Student: The target is a cyclic nucleotide-binding domain-containing protein from an Acidobacteriota bacterium.

Target sequence: MRNTLVIFGQLTDDDVVWLTEAGAPRRLAVGVQLIEEGTPVQFVYLLLDGEAKVTTGENGQTDVARLRAGDMIGEMSFVDASPPSASVTTTVDSMVLEIPRHALERRLQADSGFASRFFQALAMLLSDRLRQTMDRFKDTGRNAAENALAIDELDPNVLEVVTRAGERFERLLKASREKLLN

Starting minibinder sequence: SSVMEEAYKQFMQWVAERLSGGVEYEVEVEDGKITITKISDEEVDPLTQELLDKLARKLSKKLKEISQ

In silico complex, binder last:
């Protein structure tokens, strides 16, 4: 499941407004490092357009994953005290929403509804990642692909959640673009 | 703060139930330490239990960091 659909599926429209006000949109050239392996996270990013790679090891030689528009970056720092185990670097010209981690932390502490929705989204993301890893370890090849296809054939209630998540992301993208023009 | 303690408690509970396939856990927070206890008699895969125990330890460290 895409991070965008999980996170924006749990947030309200007012939560999205807060993110656009708390965050600063940034245009980034290719090769900009957003997260450095071993360095504490100071910002959480939402990738609005473009692509980034996740790398580990000396000089970023091991390519672990690719991130696309709608992916959140640095959000796991709220549930893991360890410094990042990988670096995140843009691979094309990109646009992000840069959210100060301390601002997000203050919002979480001040608004229990927001905190509940945010951590529920994180719980869904983390459990899906862990389950997919466990399924690959235990099963020689079927469960992750079939589960992804089953999501595409959803009952009407789940489809409504997915649609609303997409609408929330598009509003955030529009607001961020407007902020950049001014 | 008590908002963040409750948020981490709920987070741990949601992850445990989702990762175990719906097995219910009780989560307690005492002095910044998060512990989980399986309420159901259903068996949980040992790898799953190990990951949940590791997650509880990571969350405990994070909660103590916030409480400073």

Tutor: Every structure and outcome here is a computed prediction, not a laboratory measurement.

Student: What happens with methionine in place of the binder's Lys58?

Tutor: Predicted affinity falls sharply. Lys58 lies against the target's Asp80 and forms a salt bridge with it, which uncharged methionine cannot do. That may matter here, but the candidate has no reliable pose to inspect. The starting design remains the template, the best so far and the basis for the next substitution.

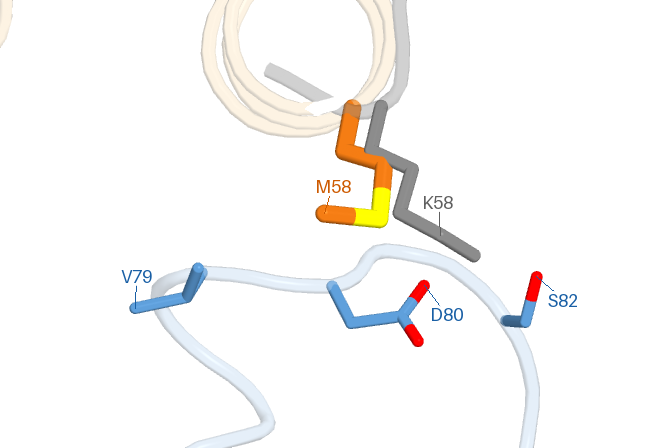
Methionine (orange) in place of the binder's Lys58 (gray), with target residues Val79, Asp80 and Ser82 in blue. In every panel, a dashed line is a polar contact in that particular model; only those that persist from model to model count as bonds in the text.

Student: And leucine in place of the binder's Gln10?

Tutor: That is predicted to be deleterious. Gln10 hydrogen-bonds to the target's Ser116, and leucine has no polar group to take over. The binder's placement becomes uncertain, which suggests that the bond helps position it.

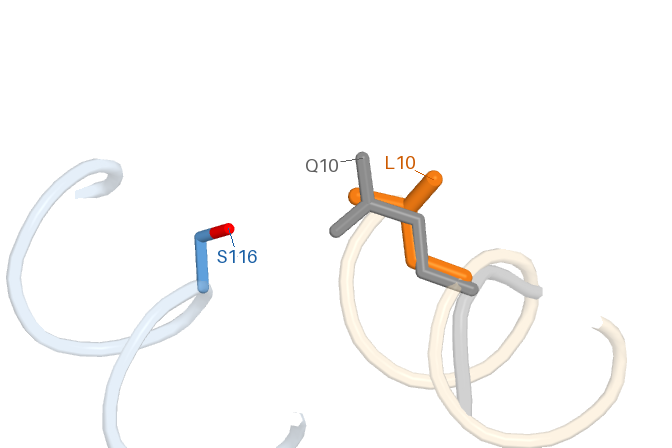
Leucine in place of binder Gln10, with target Ser116.

Student: What about glutamine in place of Arg18, with alanine in place of Leu51?

Tutor: A large predicted loss, with no dependable pose. In the template, Arg18 touches the target's Met124, hydrogen-bonds to its Ser127 and pairs with its Asp128, while Leu51 rests on target Met134. Glutamine gives up the charge and alanine much of the hydrophobic surface, so either could be responsible.

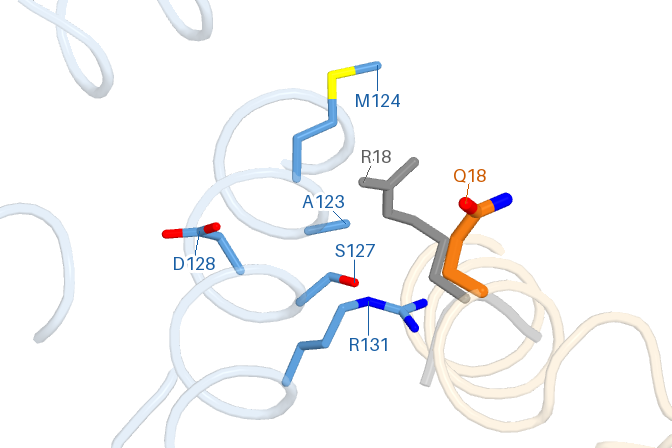
Glutamine in place of binder Arg18, with target Met124, Ser127, Asp128 and Arg131.

Student: How does glycine in place of the binder's Ala7 fare?

Tutor: The predicted effect is negative. Ala7 sets its methyl group against the target's Phe119, and the glycine candidate cannot be placed with confidence. Glycine removes that methyl and tends to loosen helices, both plausible costs.

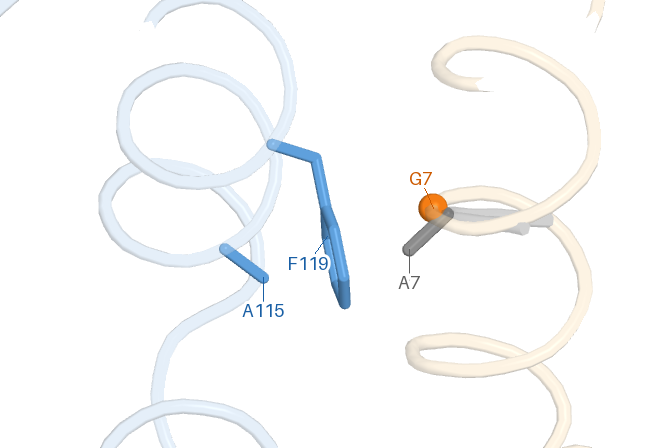
Glycine in place of binder Ala7, with target Ala115 and Phe119.

Student: What about isoleucine in place of Trp14, with methionine in place of Lys58?

Tutor: Predicted affinity rises sharply, and this candidate becomes the template. Ile14 keeps tryptophan's contacts with the target's Gln120 and Ala123 but leaves its Phe119. Met58 gives up the salt bridge and lies against target Val79 and Asp80. The binder's Leu19 trades target Met134 for Ser127, and its Leu55 trades target Leu126 for Leu130.

Since Met58 alone is predicted to be strongly deleterious, Ile14 makes the difference, perhaps because a smaller side chain lets the helices settle better. Whether Met58 helps alongside it is unresolved.

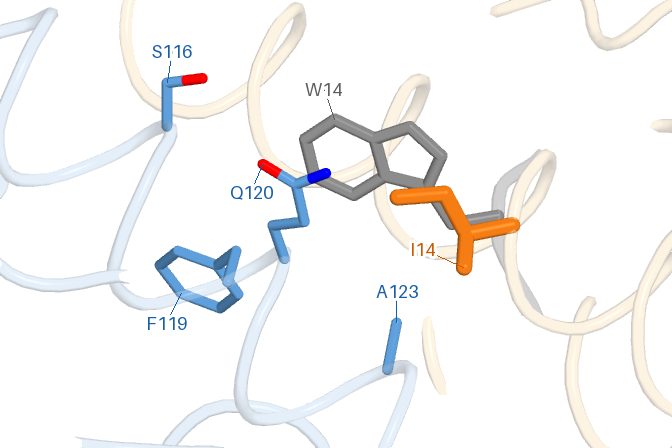
Isoleucine in place of binder Trp14, with target Phe119, Gln120 and Ala123.

Student: On that template, what do methionine in place of Phe11 and tryptophan in place of Lys62 do?

Tutor: Together they are predicted to be strongly deleterious, leaving no trustworthy pose. Phe11 sits in a hydrophobic patch formed by the target's Val79, Phe119, Leu122, Ala123 and Leu126. Lys62 hydrogen-bonds to the backbone of target Ser77, though it lies near the target's similarly charged Arg101. Methionine may fill the patch less well, or tryptophan may sacrifice that bond and crowd the site.

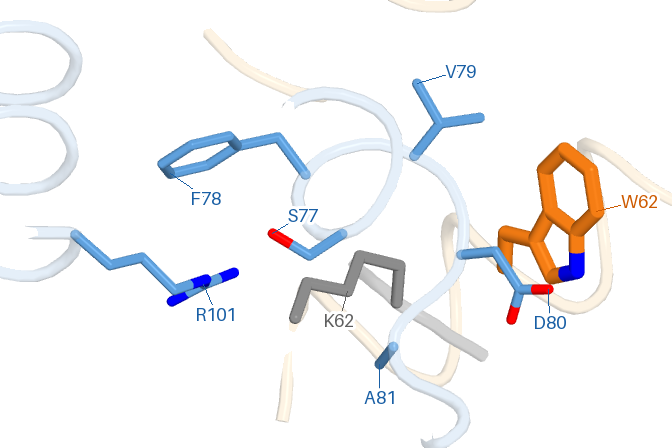
Tryptophan in place of binder Lys62, with target Ser77, Phe78, Val79, Ala81 and Arg101.

Student: And tryptophan in place of the binder's Arg18?

Tutor: The predicted loss is large. Arginine's flexible, charged side chain reaches the target's Ser127 and Asp128, whereas a rigid indole cannot form the salt bridge and may fit poorly. The modelled complex is too uncertain to confirm this.

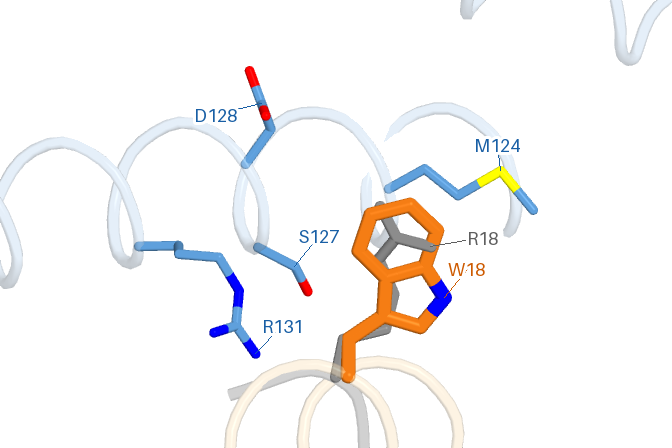
Tryptophan in place of binder Arg18, with target Met124, Ser127, Asp128 and Arg131.

Student: What about leucine in place of Arg18?

Tutor: Predicted affinity falls, though less steeply. Leucine preserves the packing against target Met124 and Ser127 and the backbone hydrogen bond with target Arg131. It loses the hydrogen bond to Ser127 and the salt bridge to target Asp128, and the binder's Leu19 slips off Arg131. Arginine's polar end therefore seems to add something beyond packing.

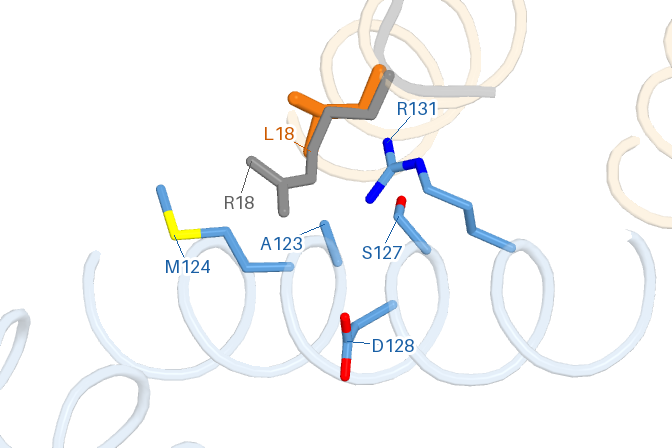
Leucine in place of binder Arg18, with target Met124, Ser127, Asp128 and Arg131.

Student: What comes of isoleucine in place of Val3, with aspartate in place of Leu19?

Tutor: The predicted effect is strongly negative, and no convincing pose emerges. Val3 touches the target's Ser112, while Leu19 nestles among its Ser127, Leu130 and Arg131. Putting a charge where leucine packs is the likelier cost, but this candidate does not separate the two substitutions.

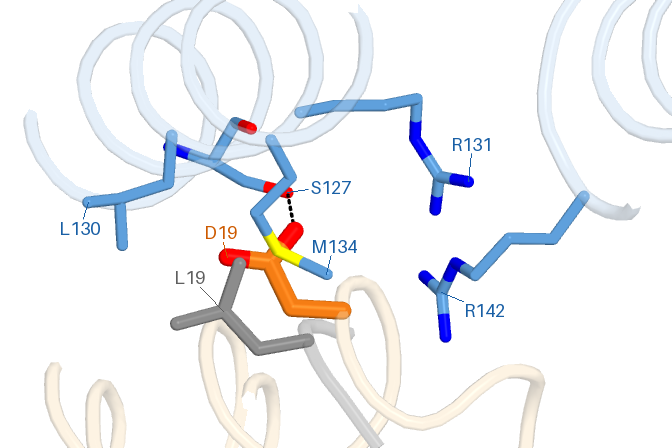
Aspartate in place of binder Leu19, with target Ser127, Leu130, Arg131 and Met134.

Student: And histidine in place of Leu51, with lysine in place of Met58?

Tutor: Predicted affinity falls a long way. His51 still meets the target's Met134, and Lys58 regains the salt bridge to its Asp80. However, binder positions 8, 58 and 62 all lose touch with target Val79, and the binder's Leu55 shifts from target Leu130 to Leu126. The poorer cover of Val79 or histidine's polarity may outweigh the restored charge pair.

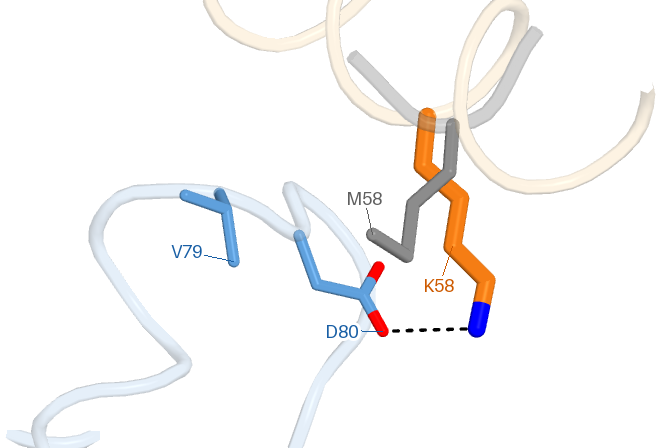
Lysine in place of binder Met58, with target Val79 and Asp80.

Student: What does glutamate in place of the binder's Lys54 do?

Tutor: It is predicted to be beneficial and joins the template. Lys54 has no consistent partner, whereas Glu54 lies against the target's Arg164 and forms a salt bridge. Among other shifts, the binder's Leu19 returns to target Met134 and its Leu55 to target Leu126. The benefit could come from the new pair or from removing a positive charge near an arginine.

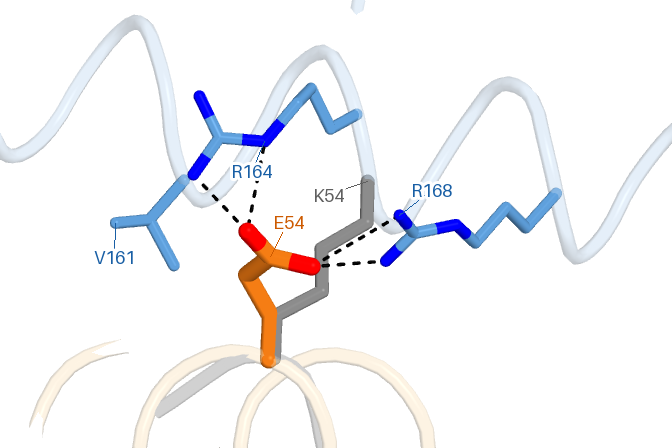
Glutamate in place of binder Lys54, with the old binder laid onto the new pose beside target Val161, Arg164 and Arg168.

Student: And isoleucine in place of that Glu54?

Tutor: That is predicted to be neutral, so the template keeps glutamate. Ile54 loses the salt bridge and makes no lasting contact, while the binder's Met58 regains target Val79. The bridge thus appears dispensable, and being rid of lysine may matter more.

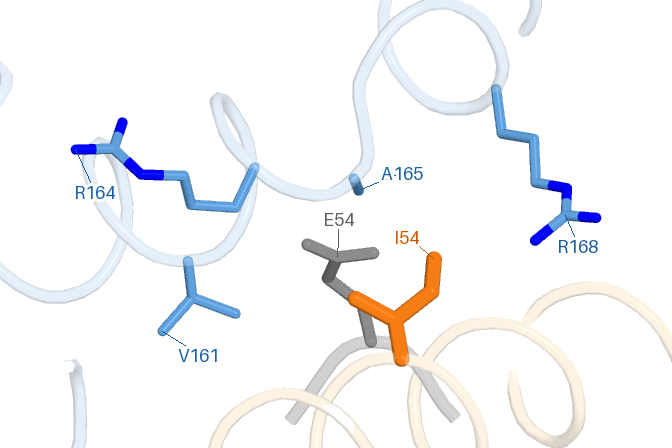
Isoleucine in place of binder Glu54, with target Val161, Arg164, Ala165 and Arg168.

Student: What about alanine in place of Pro46, with lysine in place of Glu54?

Tutor: This brings a large predicted loss. Pro46 only grazes the target's Phe169, and neither new residue finds a steady partner. Lysine removes the bridge to target Arg164 and restores a charge that seems unwelcome. The drop exceeds the earlier gain at position 54, so alanine may contribute too.

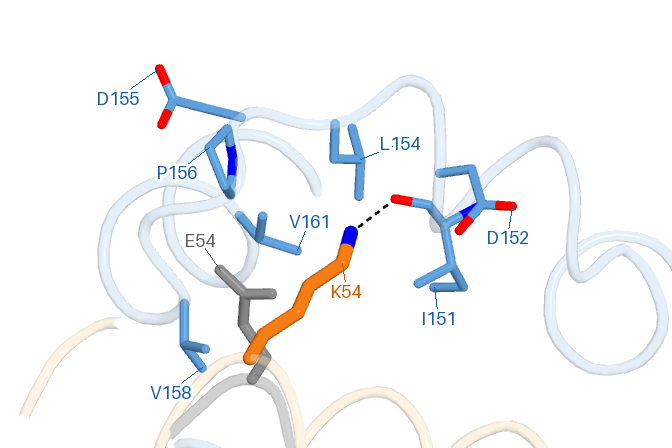
Lysine in place of binder Glu54, with target residues including Asp155, Val158 and Val161.

Student: How do valine in place of Phe11 and glutamine in place of Asp45 fare?

Tutor: They are predicted to be highly deleterious. Val11 still touches the target's Phe119 and Ala123 but no longer reaches its Val79, Leu122 or Leu126. In the binder's loop, Gln45 gives up aspartate's salt bridge with target Lys138 and merely brushes that residue and target Met134. The binder's Met4 also leaves target Leu108 and Gln109. An underfilled patch and a missing charge pair are both plausible causes.

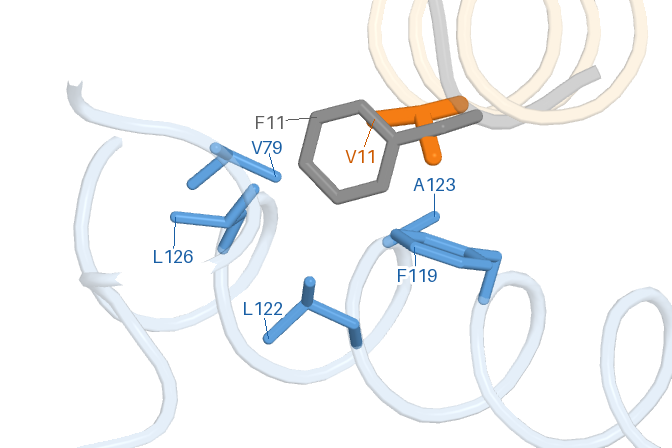
Valine in place of binder Phe11, with target Val79, Phe119, Leu122, Ala123 and Leu126.

Student: And methionine in place of Pro46, with aspartate in place of Met58?

Tutor: The predicted effect is negative. Met46 has no stable contact. In this template Met58 rests on the target's Asp80 and Val161, whereas Asp58 touches its Ala81 and brings a negative charge close to Asp80. Repulsion is a reasonable explanation, although losing proline may also count.

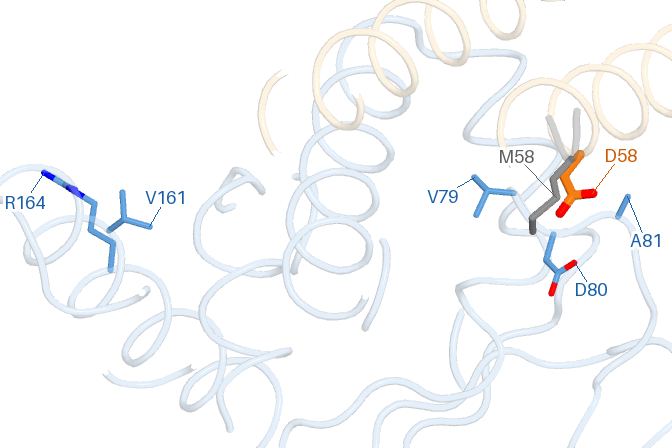
Aspartate in place of binder Met58, with target Val79, Asp80, Ala81 and Val161.

Student: What about tyrosine in place of Pro46, with tryptophan in place of Leu51?

Tutor: Predicted affinity falls. Tyr46 finds no regular partner. Leu51 here contacts the target's Met134, Val161, Val162 and Ala165, while Trp51 keeps Met134, adds target Leu130 and loses the rest. The ring may be too bulky, but its effect is entangled with the loss of proline.

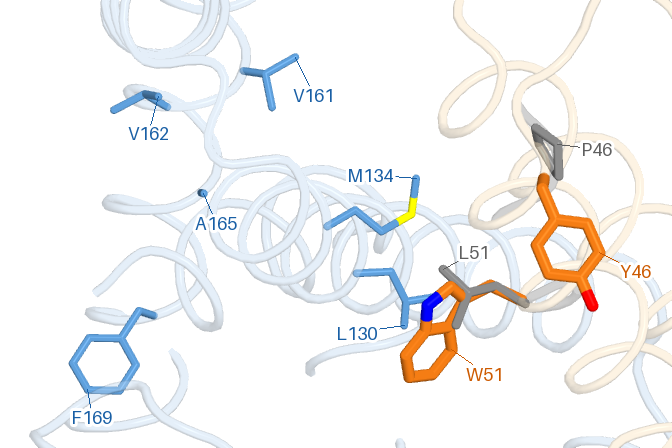
Tryptophan in place of binder Leu51 and tyrosine in place of binder Pro46, with target Leu130, Met134, Val161 and Phe169.

Student: And isoleucine in place of Val3, with valine in place of Leu51?

Tutor: A predicted gain, and both enter the template. Ile3 keeps the target's Ser112 but loses its Gln109. Val51 touches target Leu130 and Met134, giving up Val161, Val162 and Ala165. Elsewhere, the binder's Tyr8 gains target Val79 and its Leu19 gains target Ser127. Val51 has the same partners as Trp51, so those contacts do not explain the result, and neither substitution can take sole credit.

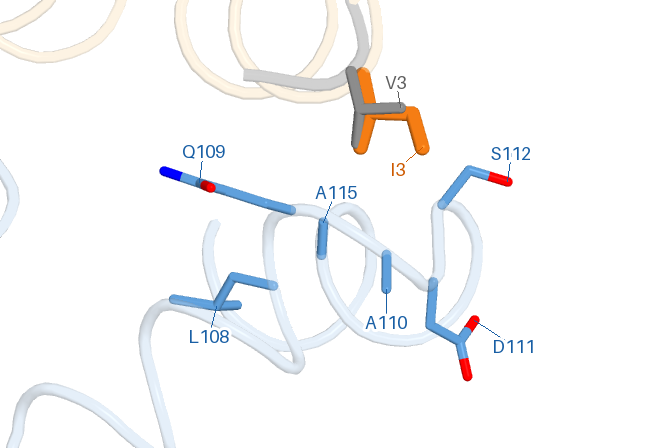
Isoleucine in place of binder Val3, with target Leu108, Gln109 and Ser112.

Student: Which design comes out best overall?

Tutor: That last candidate, with a large predicted gain over the start. It carries Ile3, Ile14, Val51, Glu54 and Met58.

Final sequence: SSIMEEAYKQFMQIVAERLSGGVEYEVEVEDGKITITKISDEEVDPLTQEVLDELARMLSKKLKEISQ

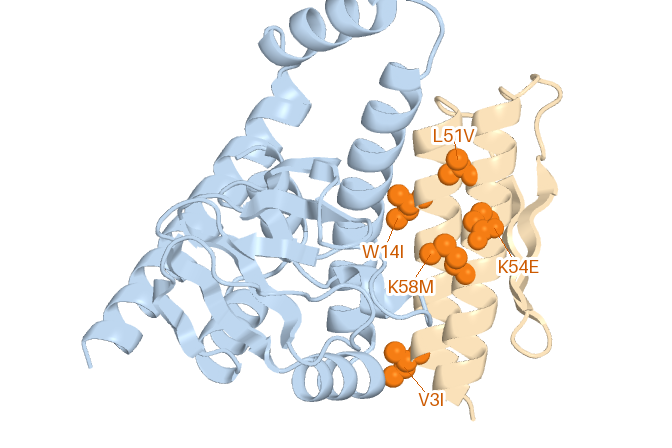
The final complex, with the target pale blue, the binder pale orange and side chains that differ from the start as orange spheres.

Student: So what does this target want from a binder?

Tutor: On the binder's first helix, the predictions favor a hydrophobic face, with Phe11 filling the patch around target Phe119 and Leu126, Ala7 beside it, and Leu19 against target Leu130. Isoleucine is preferred to tryptophan at 14, at least alongside Met58. They also favor Gln10 bonding to target Ser116, and Arg18 engaging target Ser127 and Asp128.

On the second helix, the best-predicted design has a modest hydrophobic residue at 51 against target Met134, methionine at 58 against target Asp80, and Lys62 bonding to the target's backbone, though the support comes from paired substitutions. At 54, glutamate and isoleucine serve about equally well.

The predictions argue against glycine at 7, leucine at 10, leucine or tryptophan at 18, lysine at 54, and Met58 while Trp14 remains. More tentatively, since these come only in pairs, they discourage shrinking Phe11, placing aspartate at 19 or 58, putting alanine or a ring at 51, and replacing Pro46.